Q: What is the target, and where does the binder sit on it?

A: It is the addiction module toxin RelE from Candidatus Saccharibacteria. A 93-residue minibinder lies against a largely helical surface with adjoining strand and loop residues. Every structure and binding effect described here is computed, not measured.

Q: This is the target sequence: MSTGGRYLVQFDPYTKNHFIKSITKRYSSRQWQATRKSLEFVLEHIDQHILTDKARTIHASDVGRIVKLYFKIAGTKDSARGSGNRAIVFLDDTLHIARVLLVYSKKEICQPNETVKWQKVINEQFPEIMKKFPGR

And this is the starting binder: NDLLDRLGEPEGLAEIREYAAQAMAARRVLGEDPDAPLSEEERERRDAELDFEARFLIRDKFGGDPSSPELQRKAKALLRKFQREYAAAQRAQ

Backbone model:
């Protein structure tokens, strides 16, 4: 388990341009900003959440991790898993940076084979990150 | 001793209250129900979260020694208090 140091959270420009805009069309800016602030808090403290059912480690290496978070939009009544909302995050364990690569809904990516589809996006858009996980 | 006093002063209380609110909001976004009964395993996890939150608060917000038993006790007590206040305020809405 990581030492539990605080992570600096960054949202990748790709995510801002492709998925956060979709979210802000469906939810108010206030709801999204509250949700984003809460996700940043979760990621700053990610080592408290990594062994729970709220975060799943997808890839791990000696330099970092790829994790999937389940979350709901602030102020809604959906459960985190039932909302379909997911975040894919690269944890740079050398620099203690949590870089959010994707924020999406299962409705936007496609119900069957969701995992295959987001992994394809990550491999295409972030090859420099995926090189850090050669045994995936 | 100065850090113990700072935790209880108005500026310190405001910092701790804001941090507690952020922690509770994060739990809600992860789908936790604040009114659900806790299993023994969930209570233990919540206690570990409180320990981690107190260490983070002491070190990062106040520049203190996160292993100090006195700072830990005071920070946890204030965090519990403000987290309960946040939960009660949410139920009233």
């Amino acid at each position: 388990m990581s030492t539990g140091g605080r992570y600096l959270v960054q949202f990748d420009p790709y995510t801002k341009n492709h998925f956060i805009k979709s979210i802000t069309k469906r939810y108010s800016s206030r709801q999204w900003q509250a949700t984003r602030k809460s996700l940043e808090f979760v990621l700053e403290h990610i080592d408290q959440h990594i062994l729970t059912d709220k975060a799943r480690t997808i890839h791990a290496s000696d330099v970092g991790r790829i994790v999937k978070l389940y979350f709901k939009i602030a102020g809604t009544k959906d459960s985190a898993r039932g909302s379909g909302n997911r975040a894919i995050v690269f944890l740079d364990d050398t620099l203690h940076i949590a870089r959010v690569l994707l924020v999406y809904s299962k409705k936007e990516i496609c119900q069957p084979n969701e995992t295959v589809k987001w992994q394809k996006v990550i491999n295409e858009q972030f090859p420099e990150i995926m090189k850090k996980f050669p045994g995936r | 001793n100065d850090l113990l006093d700072r935790l209880g002063e108005p500026e310190g209380l405001a910092e701790i209250r804001e941090y507690a609110a952020q922690a509770m909001a994060a739990r809600r976004v992860l789908g936790e129900d604040p009114d659900a009964p806790l299993s023994e395993e969930e209570r233990e996890r919540r206690d570990a979260e409180l320990d981690f939150e107190a260490r983070f608060l002491i070190r990062d917000k106040f520049g203190g020694d996160p292993s100090s038993p006195e700072l830990q006790r005071k920070a946890k007590a204030l965090l519990r208090k403000f987290q309960r206040e946040y939960a009660a305020a949410q139920r009233a809405q």

How do they meet?

A: On binder helix 2, Y19, Q22, A23 and A26 surround target F41, and Y19 hydrogen-bonds to target H45. On helix 3, F52 and F56 also rest against that histidine.

Q: What happens with V29→L/L30→I in binder helix 2?

A: V29 touches target T35, S38 and A74 and shares a backbone hydrogen bond with target K72, while L30 meets target V42, H49 and K54. The pair is predicted to be advantageous and is carried forward. Both positions keep their partners, and L29 adds packing against target L39, F71 and K72. The longer leucine probably fills this partly hydrophobic patch better, though neither substitution is tested alone.

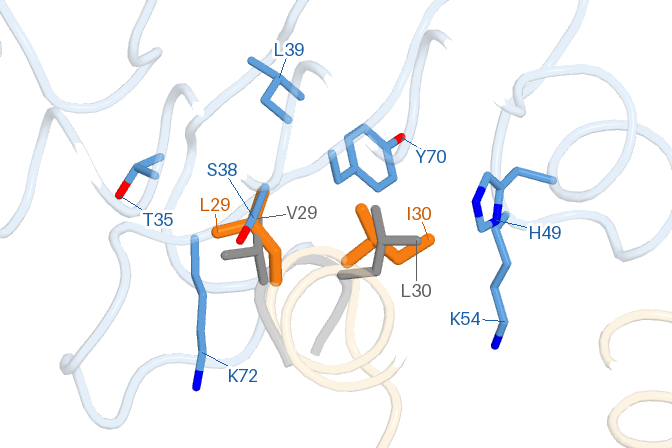
V29→L/L30→I near target T35, S38, L39, H49 and K72, with old side chains gray, new ones orange and target residues blue. The close-ups each come from a single predicted structure, whose polar contacts are dashed; the text counts only contacts that most of the models share.

Q: And E32→D, in the binder loop after that helix?

A: E32 has no lasting contact with the target. Shortening it is predicted to be advantageous, so D32 stays. It only grazes target S79 and A80, while binder R59 gains a hydrogen bond to the backbone of target G4. These contacts do not clearly explain the gain.

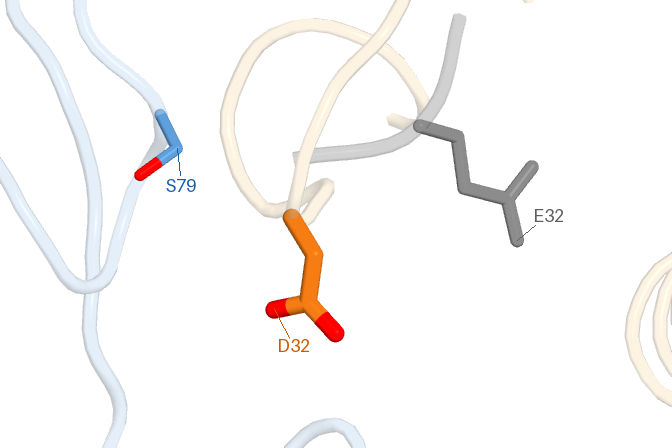
E32→D beside target S79, with the old binder laid onto the new pose.

Q: How does Q22→K/F56→L compare with the best design so far?

A: Binder Q22 lies against target F41, and F56 against target G4 and H45. The variant is predicted to be severely damaging and is dropped. It has no reliable placement on the target, so the loss cannot be traced to a contact or to either substitution.

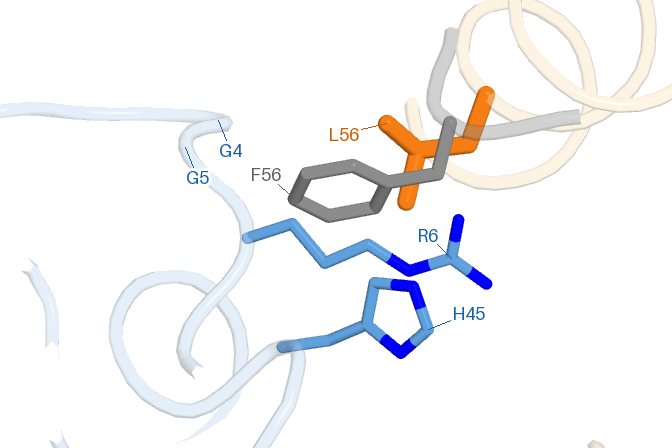
F56→L with target G4, G5, R6 and H45.

Q: What about E49→V in binder helix 3?

A: E49 leans on target Q48 and forms a salt bridge with target K54. Valine is predicted to be advantageous and is kept. It gives up the bridge but still touches Q48, while binder D32 now meets target K54 and binder F52 reaches target D47. A compact nonpolar side chain may suit this spot, leaving the lysine to the loop aspartate.

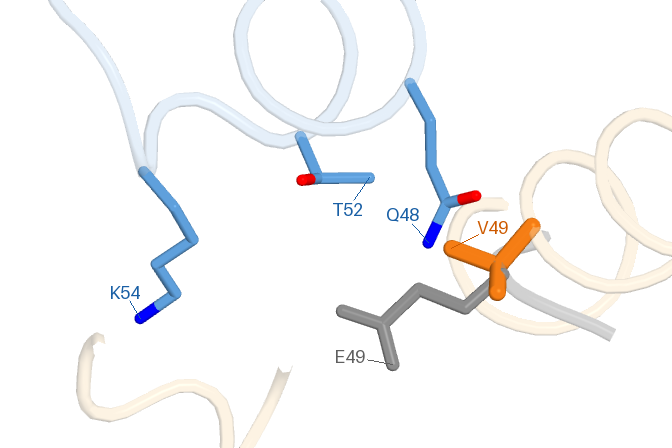
E49→V with target Q48, T52 and K54.

Q: What comes of Q22→K/D60→E?

A: Binder Q22 contacts target F41, and D60, in helix 3, makes a salt bridge with target R6. Together the substitutions are predicted to be advantageous, and both join the design. K22 and E60 touch the same partners, though without the salt bridge, so the cause is unclear. Lysine is evidently acceptable at 22 here, which casts some suspicion on F56→L in the earlier pairing.

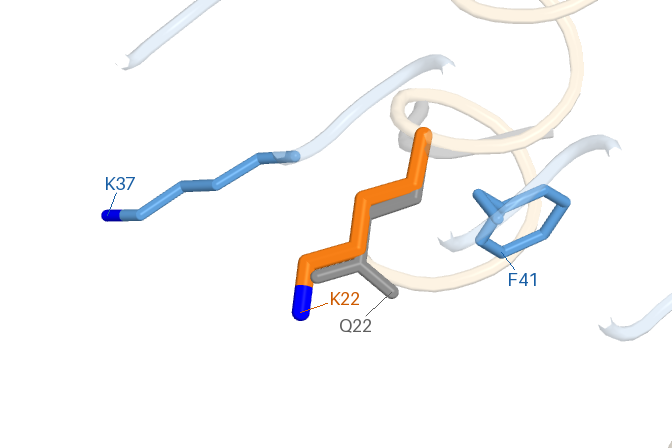
Q22→K with target K37 and F41.

Q: And Y19→T/A26→W, both in binder helix 2?

A: Both original residues touch target F41, and Y19 also contacts and hydrogen-bonds to target H45. This is predicted to be highly damaging, and neither substitution is kept. No dependable complex emerges. Threonine is probably too short to reach the histidine, and tryptophan may crowd the phenylalanine, but their effects cannot be separated.

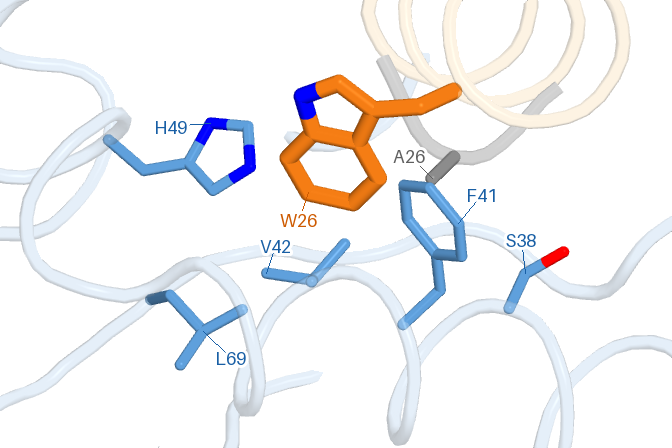
A26→W laid onto the earlier design's pose, with target S38, F41, V42, H49 and L69.

Q: What if V49→E restores the glutamate?

A: Binder V49 rests on target Q48. The reversal is predicted to be strongly damaging, so valine remains. E49 touches Q48 without regaining its salt bridge, and binder D32 loses target K54. This supports the inference that a nonpolar residue at 49 helps the aspartate settle beside the lysine.

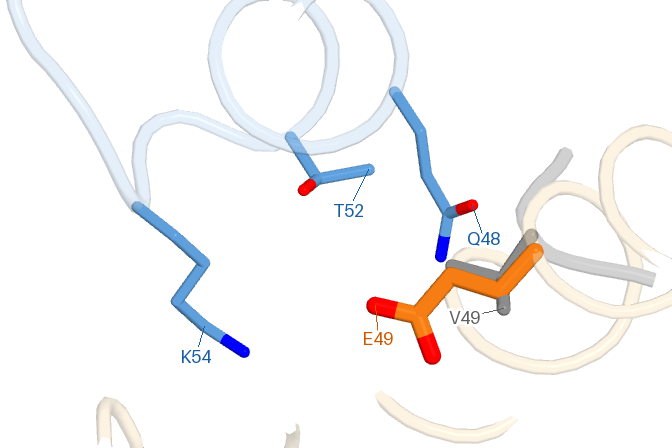
V49→E with target Q48, T52 and K54.

Q: How does A20→G fare?

A: A20, in binder helix 2, has no regular partner on the target. Glycine is predicted to be damaging and is left out. It makes no steady contact either, but its flexibility may weaken the helix that presents binder Y19.

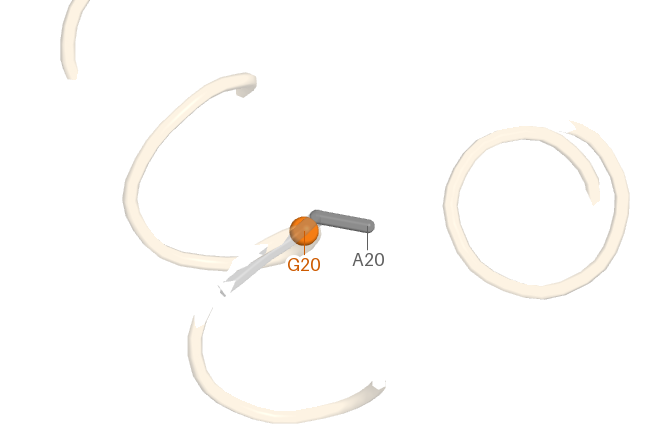
A20→G, with no target residue close enough to be drawn.

Q: What does F52→A do in binder helix 3?

A: F52 spans target G4, H45, D47 and Q48. Removing the ring is predicted to be very damaging, and the variant is discarded. A52 merely brushes Q48, and binder Y19 moves its hydrogen bond from target H45 to Q48. Alanine may be too small to support the packing here and keep that bond in place.

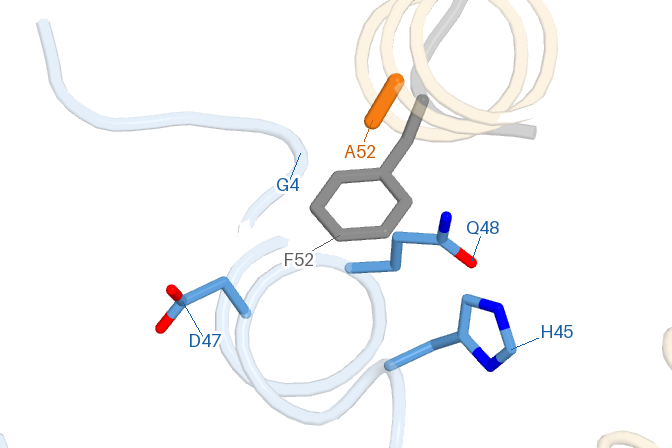
F52→A with target G4, H45, D47 and Q48.

Q: And the combination K22→R/F52→L/F56→A?

A: Binder K22 touches target F41, F52 has the partners just described, and F56 covers target R6 and H45. The combination is predicted to be advantageous and becomes the best design so far. R22 stays on target F41, L52 sits against target Q48, and A56 skims target H45 and Q48. Binder E60 now touches and hydrogen-bonds to H45, binder Y19 keeps its own bond to it, and binder V49 reaches target L51. Smaller side chains may let helix 3 settle differently, but no single substitution can take the credit.

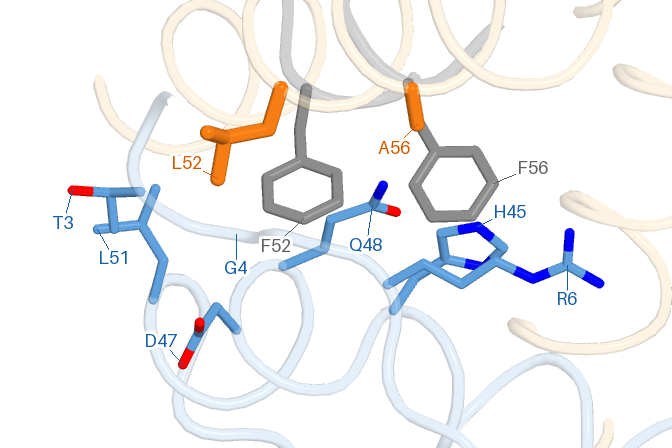
F52→L/F56→A with target G4, R6, H45, D47, Q48 and L51.

Q: What about R59→V in binder helix 3?

A: R59 now only grazes target G4, G5 and R6. Valine is predicted to be tolerated, with essentially no change, and arginine is retained. V59 has no persistent target contact, suggesting that those light touches contribute little.

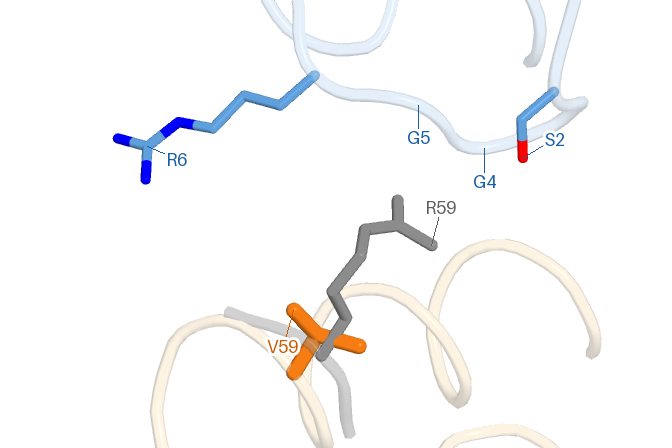
R59→V with target S2, G4, G5 and R6.

Q: How does Y19→M/E60→W turn out?

A: Binder Y19 touches target F41, E60 touches target R6 and H45, and both hydrogen-bond to that histidine. Replacing them is predicted to be severely damaging, so both stay. The variant cannot be placed with confidence. Losing both bonds to the histidine is a plausible cause, as is tryptophan's bulk.

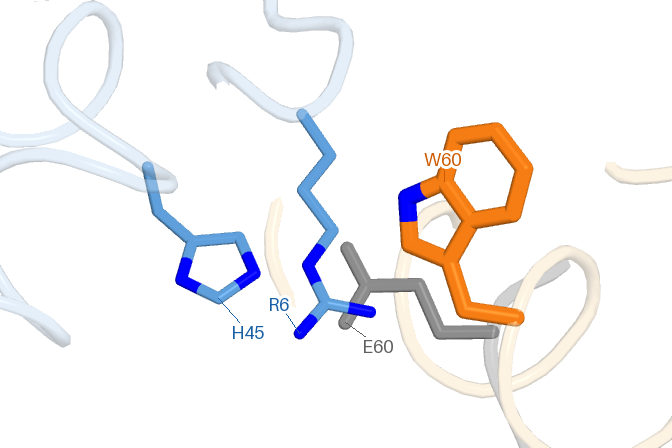
E60→W laid onto the earlier design's pose, with target R6 and H45.

Q: And R22→A/R59→Q?

A: Binder R22 lies on target F41, while R59 lightly brushes target G4, G5 and R6. The pair is predicted to be strongly damaging and is set aside. Its position on the target is uncertain. Since valine is tolerated at 59, losing the long side chain over F41 is the likelier cause, although that is not isolated.

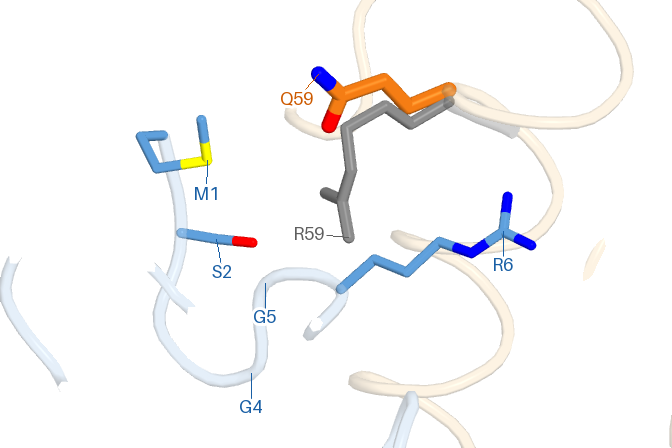
R59→Q laid onto the earlier design's pose, with target M1, S2, G4, G5 and R6.

Q: What follows from V49→W/E60→T?

A: Binder V49 nestles against target Q48, L51 and T52, and E60 links target R6 and H45. This variant is predicted to be highly damaging and goes no further. No trustworthy arrangement is found. Tryptophan may overfill the valine's space, threonine may fall short of the histidine, or both.

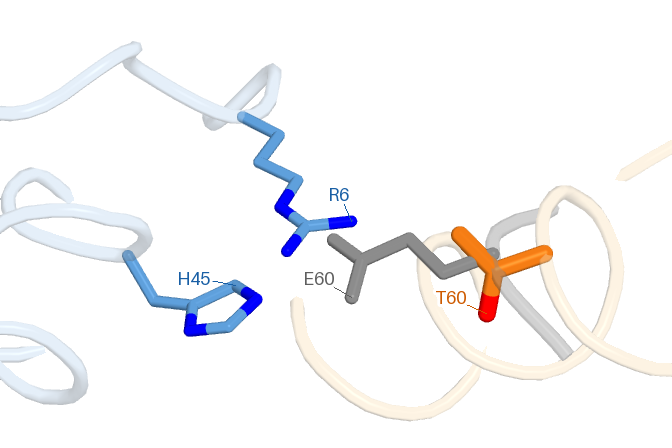
E60→T laid onto the earlier design's pose, with target R6 and H45.

Q: What does D32→N do in the binder loop?

A: D32 sits against target K54. The amide is predicted to be very damaging, so aspartate stays. N32 still touches K54 and even adds a hydrogen bond to target T52. As the two side chains are similar in size, the negative charge near the lysine probably matters more than the extra bond. The original glutamate has that charge but may position it less well.

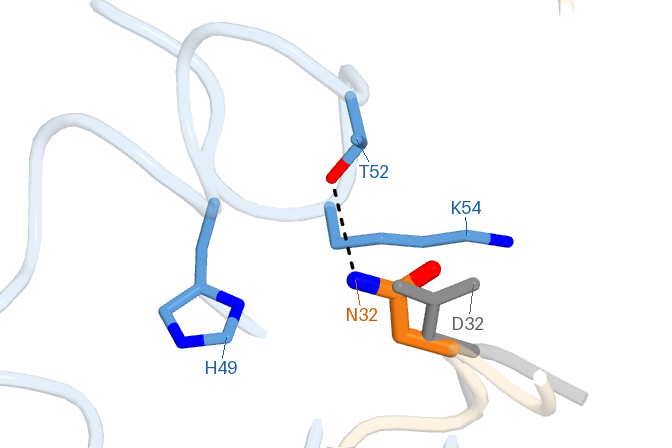
D32→N with target H49, T52 and K54.

Q: And A48→F/R55→A in binder helix 3?

A: A48 just reaches target L51, and R55 has no stable target contact. The double substitution is predicted to be severely damaging and is not adopted. It yields no reliable complex to inspect. Phenylalanine might crowd the interface edge, or arginine might support the binder itself, but the contacts do not settle this.

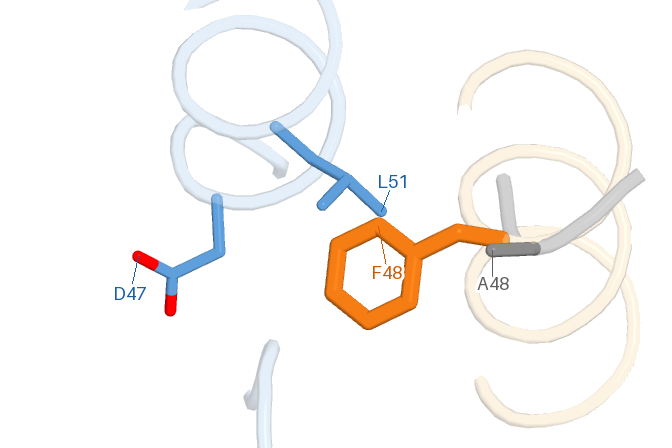
A48→F laid onto the earlier design's pose, with target D47 and L51.

Q: Which design is best overall?

A: The one carrying Q22→R/V29→L/L30→I/E32→D/E49→V/F52→L/F56→A/D60→E. Relative to the start, this set is predicted to be strongly advantageous, and its interface is modelled with confidence. Its sequence is: NDLLDRLGEPEGLAEIREYAARAMAARRLIGDDPDAPLSEEERERRDAVLDLEARALIREKFGGDPSSPELQRKAKALLRKFQREYAAAQRAQ

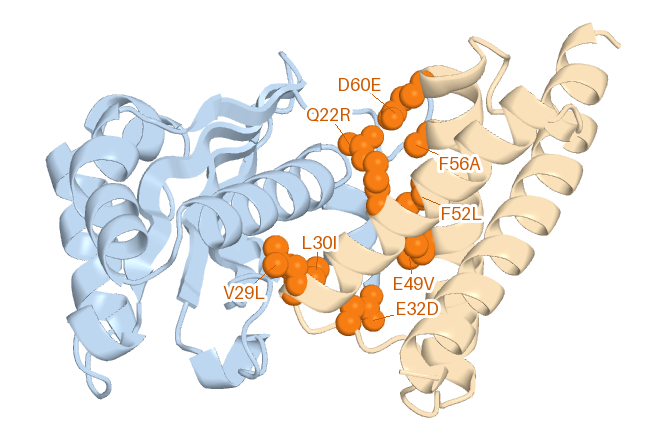
The whole final complex, with the target pale blue, the binder pale orange and side chains that differ from the start as orange spheres.

Q: What does this target want from a binder?

A: On helix 2, the predictions favor enclosing target F41 with tyrosine at 19, a long side chain such as arginine or lysine at 22, and alanines at 23 and 26. Leucine at 29 reaches target L39 and F71 while its backbone bonds to target K72, and isoleucine at 30 covers target V42 and H49.

They also favor aspartate at 32 beside target K54, compact nonpolar residues against target Q48 (valine at 49, leucine at 52), and hydrogen bonds to target H45 from binder Y19 and E60. Binder R45 forms a salt bridge with target D53, though its importance is untested. Position 56 can be small in this setting, and 59 accepts valine.

The predictions argue against glycine at 20, asparagine at 32, glutamate at 49 and alanine at 52. Large aromatics at 26, 48, 49 or 60, replacing Y19, and trimming 22 to alanine also look unfavorable, although that evidence comes only from paired substitutions.